Engineer: The target is an I78 family peptidase inhibitor from Pseudomonadaceae: MSKPRCVVLLFVALFLAGCQWDPAATEAAGNMCDSQHVQHLLGRIATPQLLEQARELAGAQSARLLRPDQVVTLEHDSRRLNVHTDKDLKIQRLTCG

The starting binder is an antibody Fv: VH: QVQLQESGPGLVKPSETLSLTCTVSGFSSSTLYIHWVRQAPGKGLEWLGVIYSEGLAYYNTPFTSRLTISVDTSKNQFSLKLSSVTAADTAVYYCARFFNSALDHWGQGTLVTVSS VL: EIVLTQSPDFQSVTPKEKVTITCRASQSVDILLHWYQQKPDQSPKLLIKHASTLQSGIPSRFSGSGSGTDFTLTINSLEAEDAATYYCQQTYDDITTFGQGTKLEIK

In silico complex, binder last:
């Protein structure tokens, strides 16, 4: 069940709480990546165990490892944590996308 | 809902390669972290290694020369190969999902006996 | 390698009694210490993660505590079905390790 969109009910939503929580939007928001929570991992070695721990800390749906020579998708995914490493798997940058 | 099932031959001859498959189903995430753990009869749990479903693996130190963990992402199948086995490799072998910092789902285990 | 040492190795216990199992790490593992229950001929089952977080579906008589190097699993009123081997595990290090196990039997 989709809740009424606030745009359609804007004037009603301001006064009647008619803008209900959309289950699909709630699920998407619950999987949003926040890389601020994982910046303390800079300089660590990216093992599979650390990748999953980083995903959990960032609140992301998934995490991917990006090495300097790795071919990657160009698509943006706001629920994905990108763990950028050097050739020795040392974490250089953590971003969402 | 996550289900893991190990499969493979129950008997392997010494010096040969032990080969197992873990099939994972019932999950909603595209990314899996699968650990392999074994247990010799009457003994405790021994960690072998982990694989991230995009292919990065990490092994326990004693096994780095003999162990390969791999994944077929199109089938969500994870494989373990342990070369040059001896009777000391006789154990129940488990695969388990690593999620939110712990092994929250385990397969039923498969006994592999190394014997002539 | 981080070594986890459990105590005791074995304990014969009476139902309804309080049971305490300890796990000591050779170096700090923060709160990244987890407890598993394994009944005979079964796979391990996660009981507690992060030292103290009880998993869904696990009876409230189970609890965990500790941080750093010293951890405790407590069963506050032992039931017969709790006869099992209990393992601690640390995931702090890249090489995860298990304790040697604590076997509980019913008197």
């Amino acid at each position: 069940m989709s809740k009424p969109r606030c745009v359609v009910l804007l004037f009603v939503a301001l006064f009647l709480a008619g803008c209900q929580w959309d289950p699909a939007a709630t699920e998407a928001a619950g999987n949003m990546c926040d890389s601020q929570h994982v910046q303390h991992l800079l300089g660590r070695i990216a093992t599979p165990q650390l990748l999953e721990q980083a995903r959990e800390l960032a609140g992301a749906q998934s995490a991917r490892l990006l090495r300097p020579d790795q071919v990657v998708t160009l698509e943006h995914d706001s629920r994905r944590l990108n763990v950028h490493t050097d050739k020795d798997l040392k974490i250089q940058r953590l971003t969402c996308g | 809902q996550v289900q893991l099932q190990e499969s493979g031959p129950g008997l392997v001859k010494p010096s040969e390669t032990l080969s197992l498959t873990c099939t994972v189903s019932g999950f909603s995430s595209s990314t899996l972290y699968i650990h392999w753990v074994r247990q010799a009869p009457g003994k405790g749990l021994e960690w072998l290694g982990v694989i991230y479903s995009e292919g990065l693996a990490y092994y326990n130190t004693p096994f780095t020369s003999r162990l390969t963990i791999s994944v077929d992402t199109s089938k969500n199948q994870f494989s373990l190969k342990l070369s040059s086995v001896t009777a000391a490799d006789t154990a129940v072998y488990y695969c388990a999902r690593f999620f939110n910092s712990a092994l929250d789902h385990w397969g039923q285990g498969t006994l592999v006996t190394v014997s002539s | 390698e981080i070594v986890l040492t459990q105590s005791p190795d074995f304990q014969s216990v009476t139902p309804k009694e309080k049971v305490t199992i300890t796990c000591r790490a050779s170096q700090s593992v923060d709160i990244l210490l987890h407890w598993y229950q394994q009944k005979p001929d079964q796979s391990p089952k996660l009981l507690i993660k992060h030292a103290s977080t009880l998993q869904s579906g696990i009876p409230s008589r189970f609890s965990g505590s500790g941080s750093g190097t010293d951890f405790t699993l407590t069963i506050n009123s032992l039931e017969a079905e709790d006869a099992a081997t209990y393992y601690c595990q640390q995931t702090y290090d890249d090489i995860t390790t298990f304790g040697q196990g604590t076997k509980l039997e019913i008197k």

Numbering runs sequentially along each chain. How does the binder sit?

Analyst: Every structure and outcome here is computed, not measured. The Fv sits along the target's helix from P48 to E56. VH Y33, V50, Y52, L56 and Y58 surround target P48, while CDR-H3 meets target Q49, E52, R55 and E56. VL CDR-L3 reaches target T47, Q49 and Q53, and VL K49 forms a salt bridge with target E56.

Engineer: With that as the template, the first step is VH T31N, in CDR-H1. What happens?

Analyst: Predicted binding is improved. Threonine only grazes target S62, whereas asparagine rests against it and hydrogen-bonds to the backbone of target A63. Its amide probably reaches that strand more easily. Although the VL K49 salt bridge is lost, this variant becomes the template.

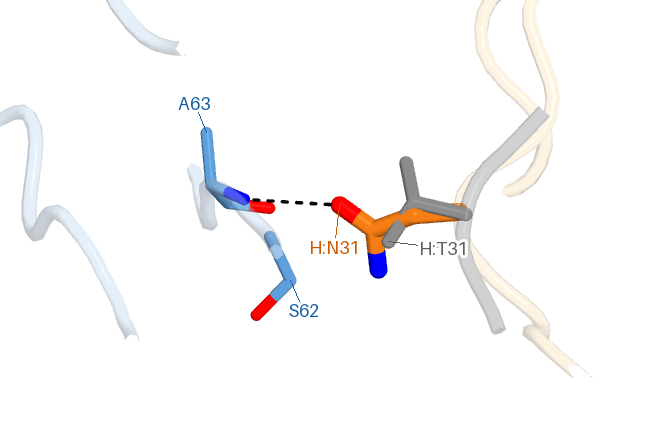
VH T31N beside target S62 and A63, with the old side chain gray, the new one orange and target residues blue. The close-ups each come from a single predicted structure, whose polar contacts are dashed; the text follows the consensus of the predictions, so the two can differ.

Engineer: What about VL D94F, in CDR-L3?

Analyst: It greatly reduces predicted binding. The aspartate lies against target T47, hydrogen-bonds to it and makes a backbone hydrogen bond to target Q49. The variant cannot be placed reliably, so I can only infer that a bulky, nonpolar ring suits this polar spot poorly.

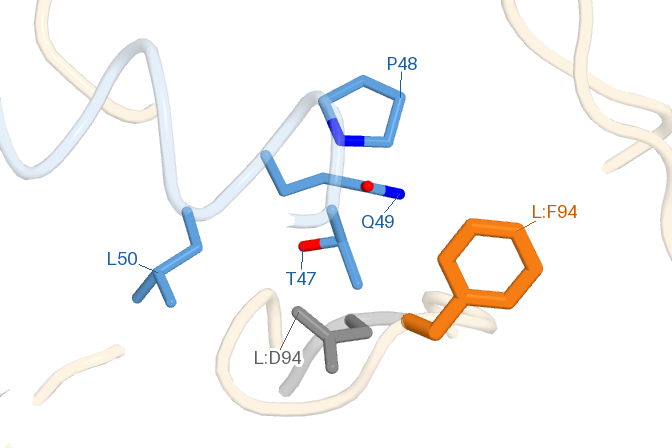
VL D94F with target T47, P48, Q49 and L50.

Engineer: And VL D94L?

Analyst: Predicted binding is reduced, so aspartate stays. Leucine still touches target T47 and keeps the backbone bond to Q49, but cannot hydrogen-bond through its side chain. VH L56 and Y58 also lose contacts, though the VL K49 salt bridge returns. Both substitutions suggest that the polar bond to target T47 matters.

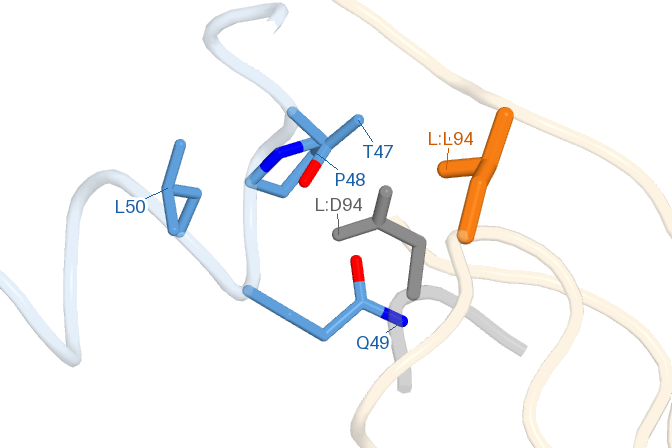
VL D94L near target T47 through L50.

Engineer: How does VH F98M, in CDR-H3, fare?

Analyst: Predicted binding is greatly improved, and methionine joins the template. Both side chains lie against target Q49 and E52. VH S101 gains a backbone hydrogen bond to target E52, while VL D93 loses its own to target Q49. Flexible methionine may let the loop settle against the helix, though these contacts hardly explain so large a gain.

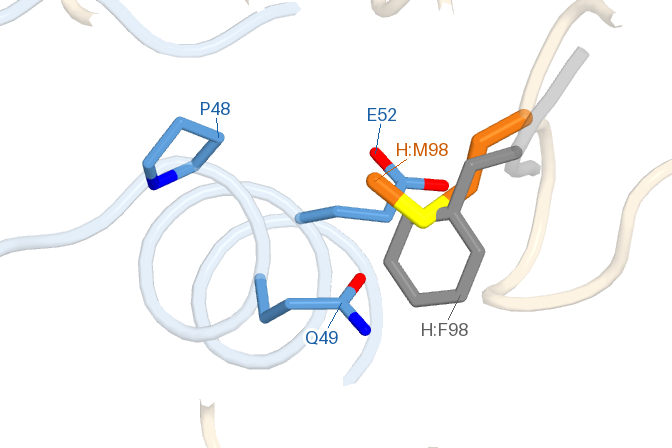
VH F98M beside target P48, Q49 and E52.

Engineer: What does the neighboring substitution VH F99Q do?

Analyst: It leaves predicted binding essentially unchanged. Phenylalanine leans on target R55, while glutamine merely brushes E52. VH N100 loses contact with target E56 and VL L32 gains contact with target Q53, so the effects may offset. The template keeps phenylalanine.

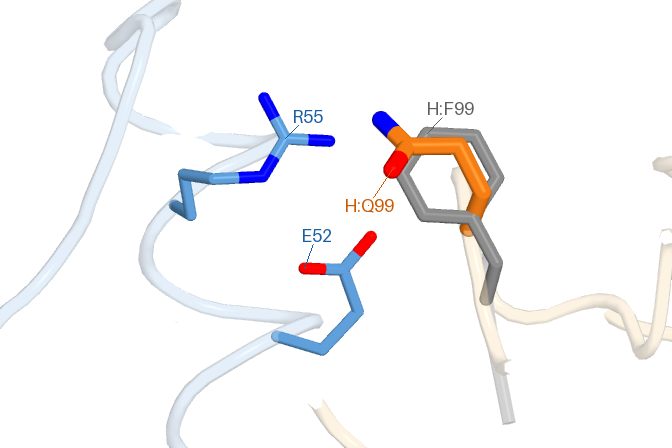
VH F99Q with target E52 and R55.

Engineer: And VH Y52R, in CDR-H2?

Analyst: This step improves predicted binding and is carried forward. Like tyrosine, arginine lies against target P48 and L51 and hydrogen-bonds to the A63 backbone, roles suited to its long stem and polar tip. The gain may come from its neighbors: VH N31 and Y33 pick up hydrogen bonds to the target backbone at A63 and E52, respectively, and VH L56 reaches target L89, though VH Y33 leaves target L51.

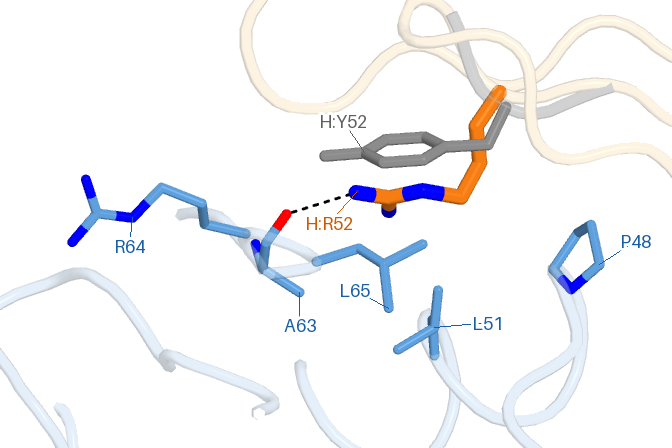
VH Y52R near target P48, L51 and A63, with the old binder laid onto the new pose.

Engineer: In the same loop, what comes of VH L56V?

Analyst: Predicted binding is reduced. Leucine spans target T47, P48, L65 and L89, but valine, apparently too short, reaches only P48. VH R52, M98 and F99 also shed contacts, although VH Y33 regains target L51. Leucine stays.

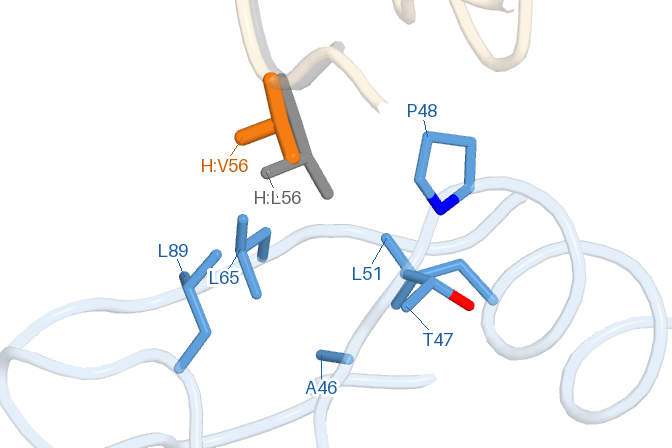
VH L56V among target T47, P48, L65 and L89.

Engineer: What about VL D30G, in CDR-L1?

Analyst: There is no real change in predicted binding. Aspartate only skims target W21, and glycine makes no lasting contact, so there seems little to lose by removing the side chain. The template stands.

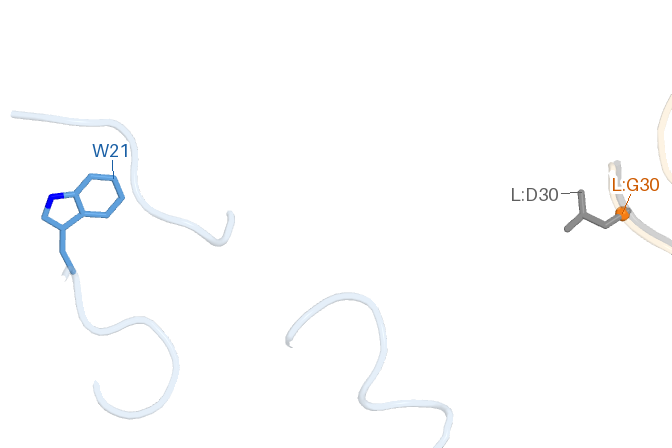
VL D30G near target W21.

Engineer: And VL D30E?

Analyst: Again predicted binding is unchanged, and aspartate remains. Glutamate carries the same charge farther out, yet finds no steady partner in place of the faint touch on target W21. This position looks peripheral.

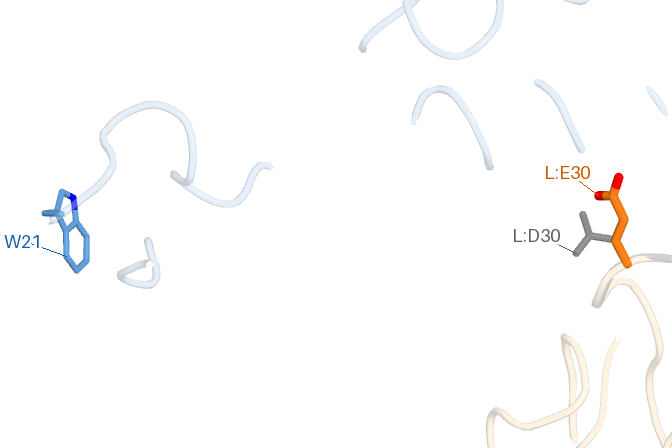
VL D30E near target W21.

Engineer: What happens with VH N31T, restoring the starting residue?

Analyst: Predicted binding holds about level. Asparagine's contact with target S62 and bond to the A63 backbone give way to a glancing touch on A63, and VH L56 loses target L89. Given the first step, asparagine's benefit may depend on context, mattering less with VH M98 and R52 present. The template retains it.

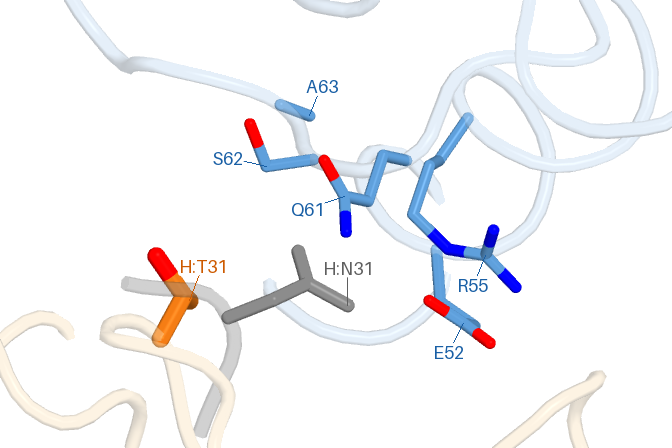
VH N31T with target Q61, S62 and A63.

Engineer: How about VL L32Y, in CDR-L1?

Analyst: Predicted binding is much the same. Leucine touches target W21 and Q53, while tyrosine keeps only Q53. The larger ring seems to be accommodated without adding anything, and leucine stays.

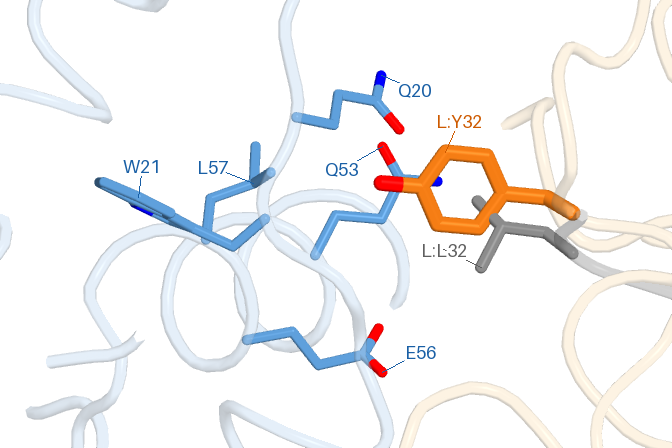
VL L32Y beside target W21 and Q53.

Engineer: And VH Y33T, in CDR-H1?

Analyst: That also leaves predicted binding unchanged. Tyrosine covers target P48 and E52 and hydrogen-bonds to the E52 backbone, whereas threonine scarcely reaches P48. VH N31 loses its bond to target A63 too. The contacts do not explain why these losses are tolerated. Tyrosine is kept.

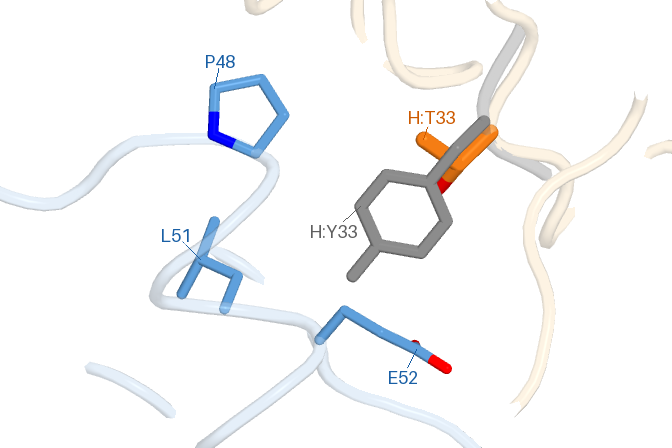
VH Y33T with target P48, L51 and E52.

Engineer: What does VH S101K do in CDR-H3?

Analyst: Predicted binding is sharply reduced, so serine stays. It hydrogen-bonds to target E56 and, through its backbone, to target E52. The lysine variant has no dependable modelled placement. A positive charge might seem suited to those glutamates, but the long side chain probably lacks room where serine fits.

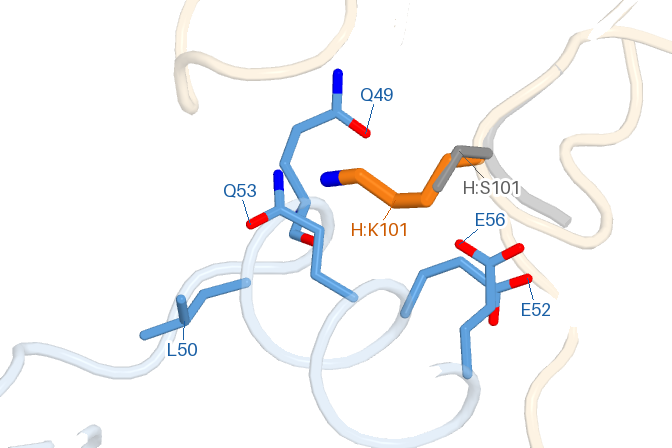
VH S101K near target E52, Q53 and E56, with the variant laid onto the earlier design's pose.

Engineer: And VH F99Y, in that loop?

Analyst: Predicted binding barely moves. Either ring rests against target R55, and the added hydroxyl finds no evident partner. Since glutamine is tolerated too, an aromatic ring appears optional here. Phenylalanine remains.

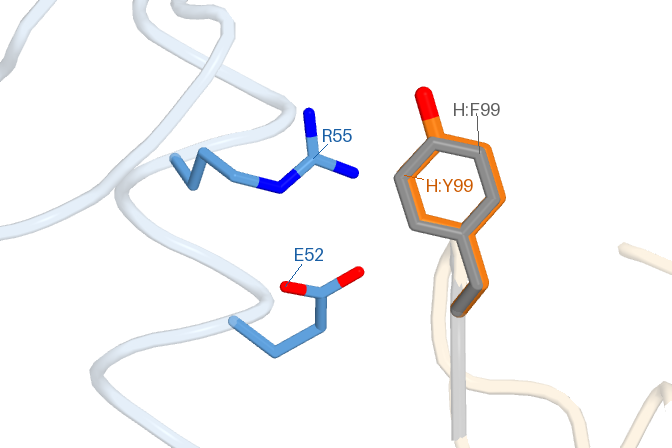
VH F99Y beside target E52 and R55.

Engineer: What about VH S30T, in CDR-H1?

Analyst: It makes no clear difference to predicted binding, and serine is retained. Serine lightly brushes target S62 and A63, while threonine holds no steady contact, and VH L56 slips off target L89. These contacts probably contribute little.

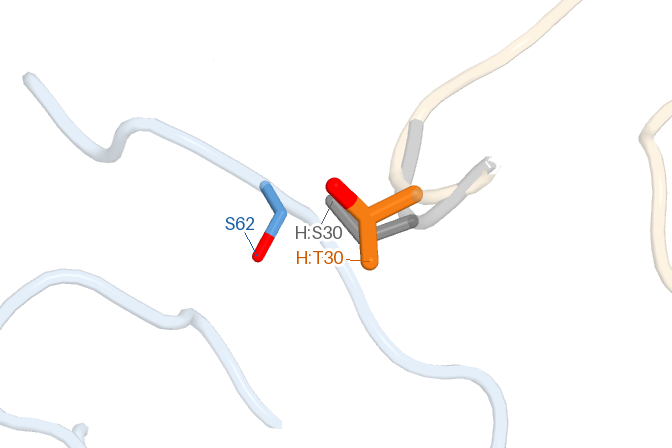
VH S30T near target S62.

Engineer: Which design comes out best overall?

Analyst: The one carrying VH T31N/Y52R/F98M, with VL unaltered. Its predicted binding is greatly improved over the start, and its interface is modelled with confidence.

Its sequence is: VH: QVQLQESGPGLVKPSETLSLTCTVSGFSSSNLYIHWVRQAPGKGLEWLGVIRSEGLAYYNTPFTSRLTISVDTSKNQFSLKLSSVTAADTAVYYCARMFNSALDHWGQGTLVTVSS VL: EIVLTQSPDFQSVTPKEKVTITCRASQSVDILLHWYQQKPDQSPKLLIKHASTLQSGIPSRFSGSGSGTDFTLTINSLEAEDAATYYCQQTYDDITTFGQGTKLEIK

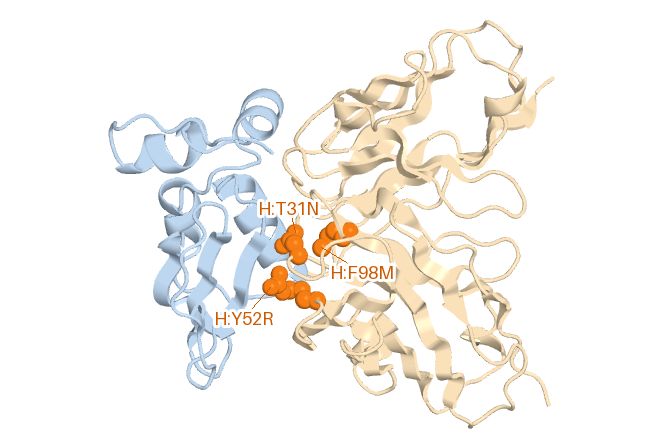
The whole final complex, with the target pale blue, the binder pale orange and the VH T31N/Y52R/F98M side chains as orange spheres.

Engineer: So what does this target want from a binder?

Analyst: The predictions favor nonpolar contact around target P48 and hydrogen bonds along the helix and adjoining residues. In VH, that means methionine over phenylalanine at 98, against target Q49 and E52, arginine at 52, bridging target P48 and L51 to the A63 backbone, and leucine's reach at 56. They also favor compact polar side chains in specific places: serine at VH 101 for target E56, and aspartate at VL 94 for target T47.

Asparagine at VH 31 helps in the starting context but appears dispensable later. VH 30, 33 and 99 and VL 30 and 32 tolerate the substitutions tried, even where contacts vanish. The predictions argue against shortening VH 56 to valine, placing hydrophobic residues at VL 94, or putting lysine at VH 101, however attractive the nearby target glutamates look.